Mutating a nanobody against a glycosyltransferase-like domain

The target is a glycosyltransferase subfamily 4-like N-terminal domain-containing protein from a marine sediment metagenome, and the sequence shown may be only one domain of it. The binder is a nanobody of 118 residues, numbered sequentially along the chain rather than by an antibody scheme.

Target sequence: MRISFTGTSHRDLTKRQWGELLAYLTKHREEINRIHHGDCINADTQFHALVEHLGMRHLVVLHPPRSSKKRAFCSAPISAAPAPYLKRNRKLATICDVLLAAPAQEREIQRSGTWATIRYARALGRPVKIFIP

Starting nanobody: EVQLQESGGGLVQAGGSLRLSCAASGSIFNVFRMGWYRQAPGKQREVVAVIGSDGSIRYVDSVKGRFTISRDNAKNTVYLQMNSLKPEDTAVYYCNVQPLVNPFLSEWGKGTLVTVSS

Computed backbone of the complex, before any changes:
Amino acid sequence: MRISFTGTSHRDLTKRQWGELLAYLTKHREEINRIHHGDCINADTQFHALVEHLGMRHLVVLHPPRSSKKRAFCSAPISAAPAPYLKRNRKLATICDVLLAAPAQEREIQRSGTWATIRYARALGRPVKIFIP
Amino acid sequence: EVQLQESGGGLVQAGGSLRLSCAASGSIFNVFRMGWYRQAPGKQREVVAVIGSDGSIRYVDSVKGRFTISRDNAKNTVYLQMNSLKPEDTAVYYCNVQPLVNPFLSEWGKGTLVTVSS
Repeated sequence: MRISFTGTSHRDLTKRQWGELLAYLTKHREEINRIHHGDCINADTQFHALVEHLGMRHLVVLHPPRSSKKRAFCSAPISAAPAPYLKRNRKLATICDVLLAAPAQEREIQRSGTWATIRYARALGRPVKIFIP
Repeated sequence: EVQLQESGGGLVQAGGSLRLSCAASGSIFNVFRMGWYRQAPGKQREVVAVIGSDGSIRYVDSVKGRFTISRDNAKNTVYLQMNSLKPEDTAVYYCNVQPLVNPFLSEWGKGTLVTVSS
């Protein structure tokens, strides 16, 4: 099972989001064979720490933003070339079997990269697991 | 609980050098990552240099070849050697340490101002 993670670059994961992500990854550990995320500050960085804590870093592929302003520079075996925001969001939604999403707010908003990625995944018929704050 | 104190900032002419230090009051074992970040006025805080849990070092492209991150585990200290400084390097520099097992115990220093004049 290939997973993609998308989360906010504006604040850290809540304790609820982090704990539920930990539980999800622990439950599905034997099924997960690839982990994609956007290498952004805040949620992506904390998700990466969680993946390292579980000994799963070897499964990670990074999709960094073109702008260094939001890039986390996580350590992973594979990193795609930095790409524009919309290309990254579409790629994350396309290459997964399941999208894990940790938005900054429960309500869908138009100007959220996390919610944009959720919308792309839903349009492609990808299962989405939302971890509300 | 870890407390962090940055030092070594100041005013320097373009082309000059500074060495930043970040002293931790507690042990910095089992860390997910440690590093230096900077924030210019009116801008978001950005990564400058990080050391990962595997010892790997990464830099933002704008500082590669000019800045060097290092650590001294015996002194619980992280360093940033900054050479060939440019006015665009002007910012408050922050140290951060993130534990591997609980990211909510991560700590930031108070910051040290670096001003690079042309």

Every structure and every binding outcome below was computed by a model; none of it is an experimental result.

In its modelled pose, the starting nanobody sat across target helices and a loop running from R71 to S75. In CDR1, the binder's F32 lay against the target's T45, H48, A49 and E52, while R33 hydrogen-bonded to the backbone of A72. In CDR2, S53 hydrogen-bonded to the target's E52, D54 formed a salt bridge with R57, and R58 rested on F73. In CDR3, L100 touched the target's E52, and P103 and F104 met W18. From the framework, E46 paired with the target's K69, and V47 lay against A72 and F73. Each mutant below was compared with the best design so far.

1. Now, when it comes to F32L/S53H, predicted binding to the target got far worse, so the starting design was kept. F32 had covered the target's T45, H48, A49 and E52, and S53 had hydrogen-bonded to E52. The model could not place either new side chain reliably. Histidine is much bulkier than serine, which may have suited the spot beside E52 poorly.

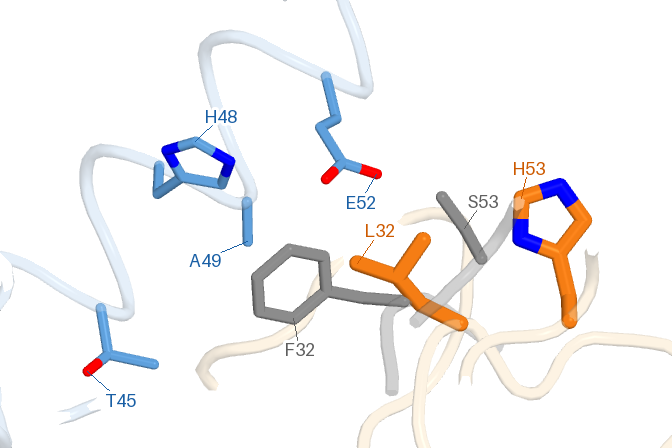
Close-up of F32L/S53H laid onto the earlier design's pose, with old side chains gray, new ones orange, and the target's T45, H48, A49 and E52 blue. Here and below, any dashes link polar atoms that lie close in one sampled model; the text counts only contacts that most of the models share.

2. R33V/S53K vs. the best design so far (predicted binding): a large advantage to the best design so far, which stayed in place. R33 had used its side chain to hydrogen-bond to the backbone of the target's A72, and S53 had bonded to E52. No dependable pose emerged for the mutant. Valine cannot form a side-chain hydrogen bond, which probably cost the contact at A72.

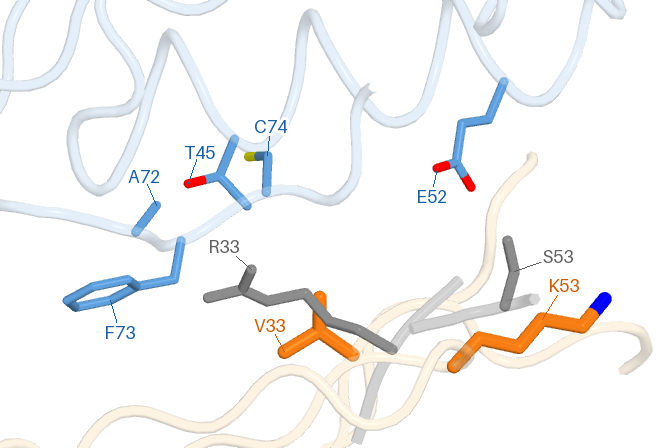
Close-up of R33V/S53K with the target's T45, E52, A72, F73 and C74.

3. Benchmarked against the best design so far, the V50K/L100Y mutant ranked far lower for predicted binding and was dropped. V50, in CDR2, had only grazed the target's F73, while L100, in CDR3, had rested on E52. The mutant's contacts could not be modelled with confidence. Placing a charged lysine near greasy F73 may have been unfavorable.

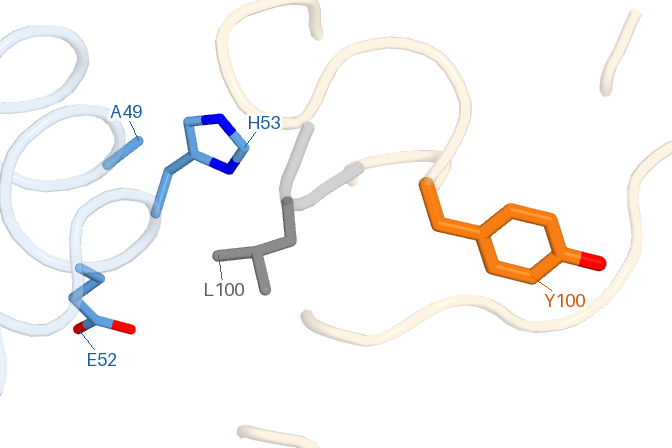
Close-up of L100Y laid onto the earlier design's pose, with the target's A49, E52 and H53.

4. Bottom line on F32S/Y59F: improved predicted binding, and both mutations were carried forward. S32 gave up the broad contact of F32 but still touched the target's A49 and gained a hydrogen bond to E52. Residue 59, in CDR2, merely brushed the target's F73 before and after. The backbones of L100 and V101 also gained hydrogen bonds to the target's H53. A small polar serine plausibly suits charged E52 better than phenylalanine does, though the two mutations were not separated.

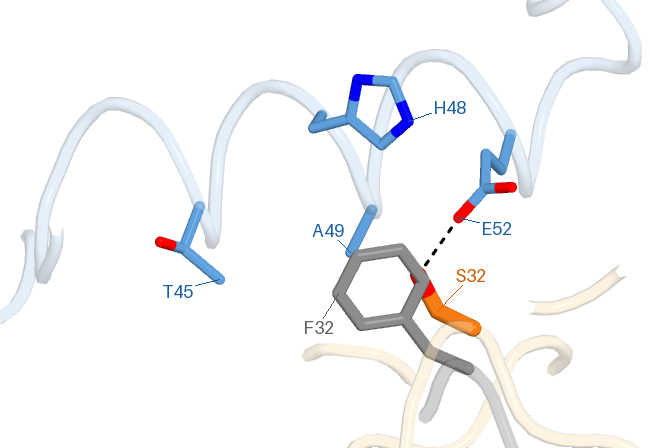
Close-up of F32S with the target's T45, H48, A49 and E52.

5. Now, when it comes to S53A/R58L, predicted binding to the target got far worse, and the best design so far was unchanged. S53 had hydrogen-bonded to the target's E52, and R58 had rested on F73 and S75. Neither replacement could be placed with confidence. Alanine lacks serine's hydroxyl, so the bond to E52 was probably lost.

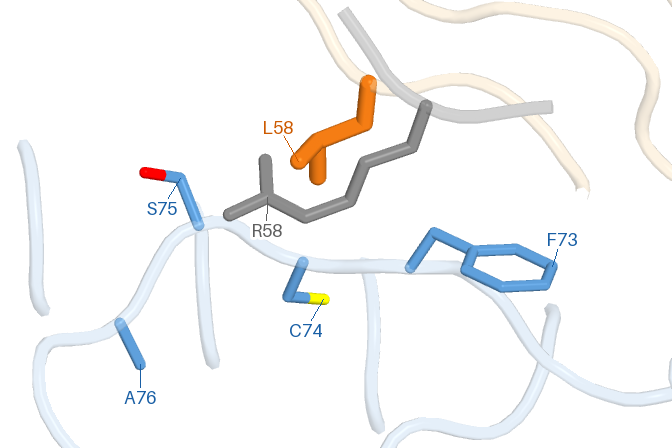
Close-up of R58L with the target's F73, C74, S75 and A76.

6. L100A/F104N vs. the best design so far (predicted binding): a large advantage to the best design so far, which was retained. L100 had touched the target's E52, with its backbone bonded to H53, and F104 had rested on W18. The new interface was too uncertain to read. Asparagine is polar and not aromatic, which likely made it a weaker partner for W18.

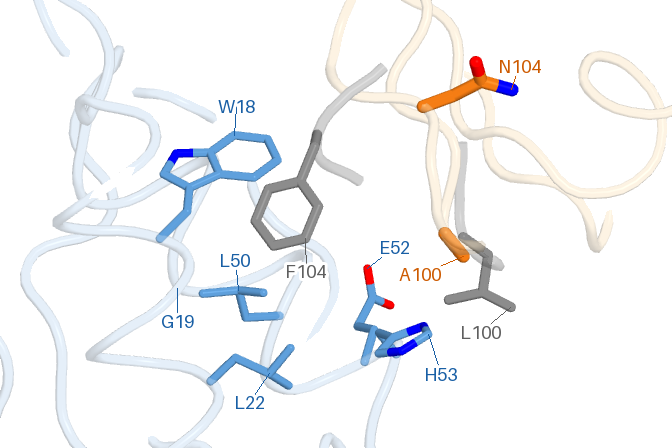
Close-up of L100A/F104N laid onto the earlier design's pose, with the target's W18, G19, L22, L50, E52 and H53.

7. Benchmarked against the best design so far, the S32Y/S53G mutant ranked far lower for predicted binding and was not kept. S32 had touched the target's A49 and hydrogen-bonded to E52, which S53 also bonded. The model gave no trustworthy placement for Y32 or G53. Glycine has no side chain with which to replace serine's bond, a likely part of the loss.

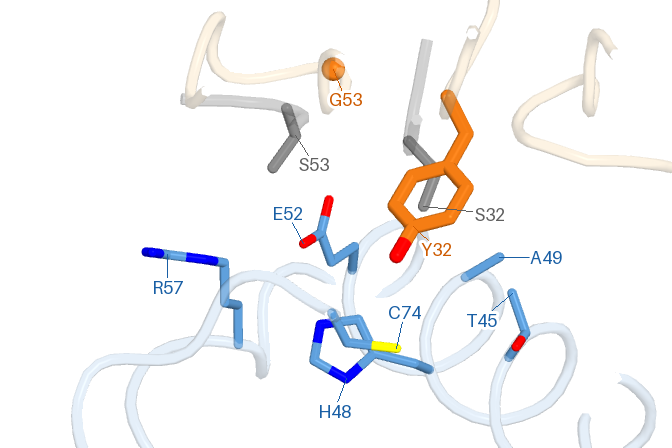
Close-up of S32Y/S53G with the target's T45, H48, A49, E52, R57 and C74.

8. Bottom line on S56I/F104W: improved predicted binding, and both mutations joined the best design so far. S56, in CDR2, had scarcely touched the target's S75, and I56 made no steady contact. F104 had met only W18; W104 reached W18, L22 and L50. S32 lost its contact with the target's A49. The larger aromatic ring probably helped by covering more greasy surface, but the pair was never split, so the credit remains shared.

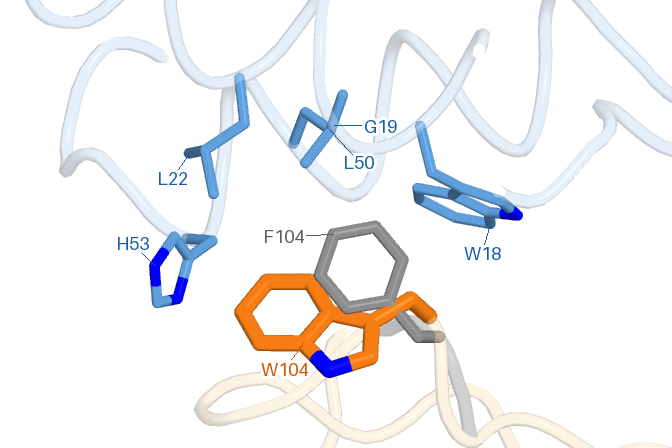
Close-up of F104W with the target's W18, G19, L22, L50 and H53.

9. Now, when it comes to G52D/R58F, predicted binding to the target got far worse, and neither mutation was kept. G52, in CDR2, had barely met the target's S75, whereas D52 hydrogen-bonded to it. F58 stayed against F73, as R58 had. Elsewhere, D54 lost its bond to the target's S75, and Q44, in the framework, lost its contacts with S9 and I41. Those losses may have contributed, but the contacts do not fully explain so large a drop.

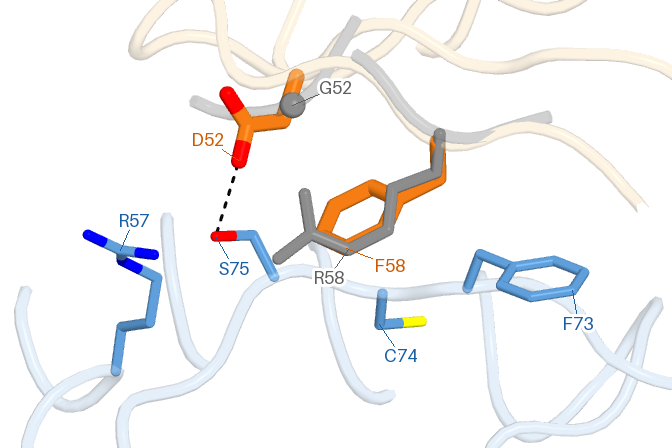
Close-up of G52D/R58F with the target's R57, F73, C74 and S75.

10. R33H/D54S vs. the best design so far (predicted binding): a large advantage to the best design so far, which stood. R33 had touched the target's T45 and hydrogen-bonded to the backbone of A72. D54 had formed a salt bridge with R57 and a hydrogen bond to S75. The mutant's pose was unreliable. Serine carries no charge, so it could not have kept the salt bridge, a likely cost.

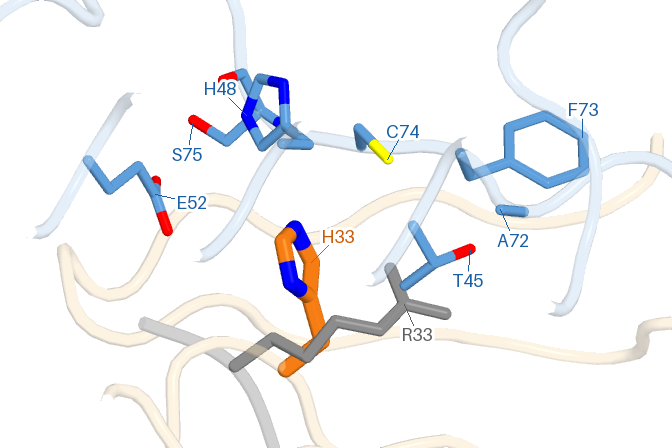
Close-up of R33H with the target's T45, H48, E52, A72, F73, C74 and S75.

11. Benchmarked against the best design so far, the R33N/W104Q mutant ranked far lower for predicted binding and went no further. R33 had held the target's T45 and the backbone of A72, while W104 had covered W18, L22 and L50. Neither new side chain settled into a believable position. Glutamine is polar and has no aromatic ring, so it probably suited that greasy patch poorly.

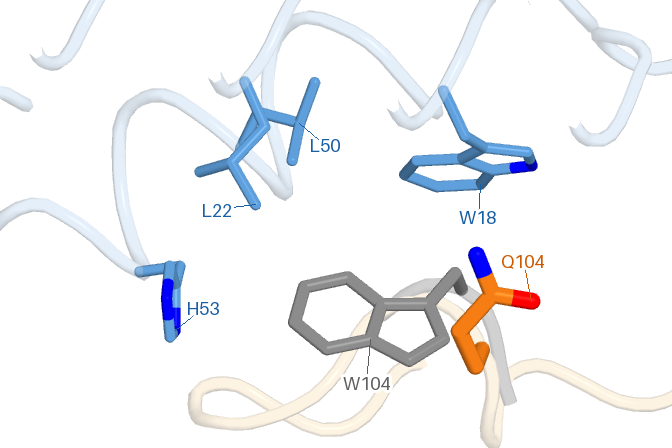
Close-up of W104Q laid onto the earlier design's pose, with the target's W18, L22, L50 and H53.

12. Bottom line on R33L/S53N: far poorer predicted binding, with the best design so far left as it was. The contacts at stake were R33's with the target's T45 and A72 backbone, and S53's hydrogen bond to E52. The model was unsure where L33 and N53 would lie. Leucine's nonpolar side chain cannot hydrogen-bond to A72, which may explain part of the result.

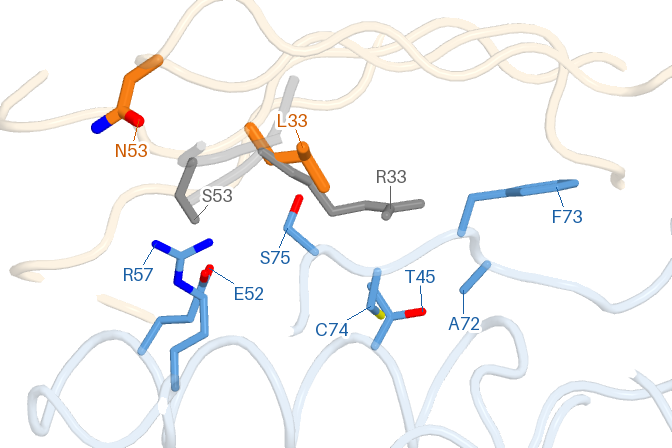
Close-up of R33L/S53N laid onto the earlier design's pose, with the target's T45, E52, R57, A72, F73, C74 and S75.

13. Now, when it comes to R58K/F59W, predicted binding to the target got far worse, and the mutant was set aside. K58 kept R58's contact with the target's F73 and added a hydrogen bond to the backbone of C74. W59, like F59, only skimmed F73. Farther away, Q44 lost I41, Q98 lost A49, and the L100 backbone lost its bond to H53. The bulk of tryptophan may have disturbed the fit, though the contacts do not prove it.

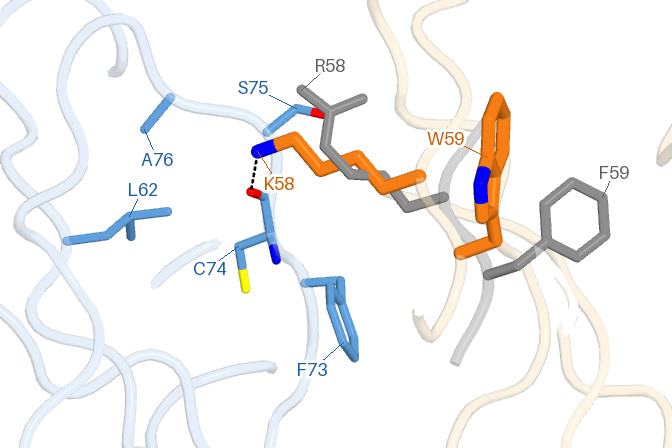
Close-up of R58K/F59W with the target's L62, F73, C74, S75 and A76.

14. G52P/S53D vs. the best design so far (predicted binding): a large advantage to the best design so far, which was kept. P52 shifted a faint contact from the target's S75 to F73. S53 had hydrogen-bonded to E52, but D53 put a second negative charge close to it. V47 also lost its contact with A72. Repulsion between the like charges is a probable contributor.

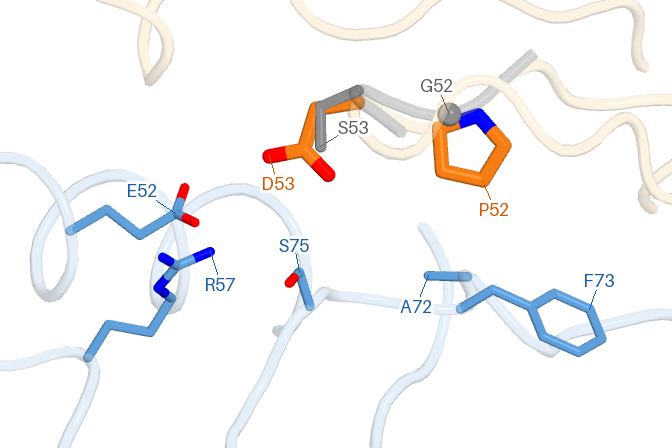
Close-up of G52P/S53D, with the old binder laid onto the new pose and the target's E52, R57, A72, F73 and S75.

15. Benchmarked against the best design so far, the F59T/L100I mutant ranked far lower for predicted binding and was not carried forward. F59 had lightly touched the target's F73. L100 had rested on E52, with its backbone bonded to H53. The model offered no firm pose. Isoleucine is as greasy as leucine but shaped differently, so shape may matter here; the contacts cannot settle it.

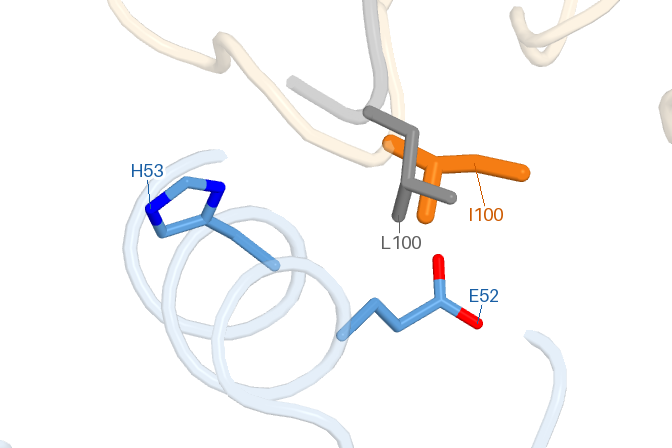
Close-up of L100I laid onto the earlier design's pose, with the target's E52 and H53.

The overall best was therefore the mutant from paragraph 8, carrying F32S/S56I/Y59F/F104W. It was predicted to bind far better than the starting design, and its modelled interface was confident.

Final nanobody: EVQLQESGGGLVQAGGSLRLSCAASGSIFNVSRMGWYRQAPGKQREVVAVIGSDGIIRFVDSVKGRFTISRDNAKNTVYLQMNSLKPEDTAVYYCNVQPLVNPWLSEWGKGTLVTVSS

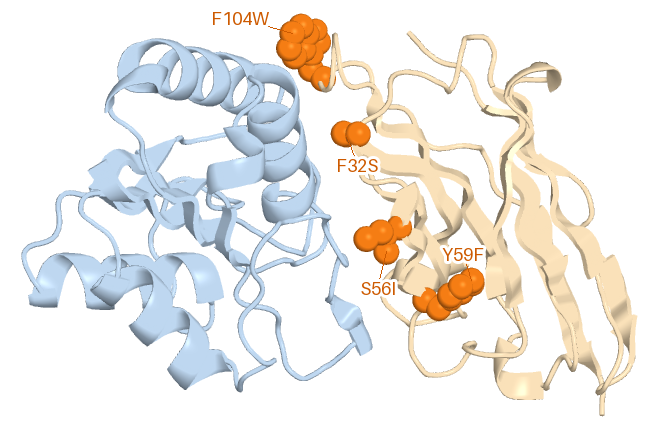
The whole final complex, with the target pale blue, the binder pale orange, and the side chains that differ from the start shown as orange spheres.

What does this target want from a binder? The predictions favored a small polar residue at 32 and serine at 53, both near the target's negatively charged E52. At 53, larger, smaller and charged replacements all appeared in mutants that fared far worse. They favored arginine at 33, where V, H, N and L all featured in failed pairs, and aspartate at 54, opposite the target's R57. At 104 they favored a large aromatic side chain over the target's W18, L22 and L50; both mutants with a polar amide there did badly.

Leucine at 100 and arginine at 58 also looked worth keeping, although K58 and F58 held the contact with F73 and still ranked far lower. Glycine at 52 seemed best left alone, and phenylalanine at 59 was the safest choice seen. Isoleucine at 56 was tolerated alongside W104, without a clear contact of its own. The predictions advise against negative charge beside E52, and against giving up the aromatic ring at 104. Since every mutant changed two positions at once, each of these lessons is a strong hint at most, not a proven rule.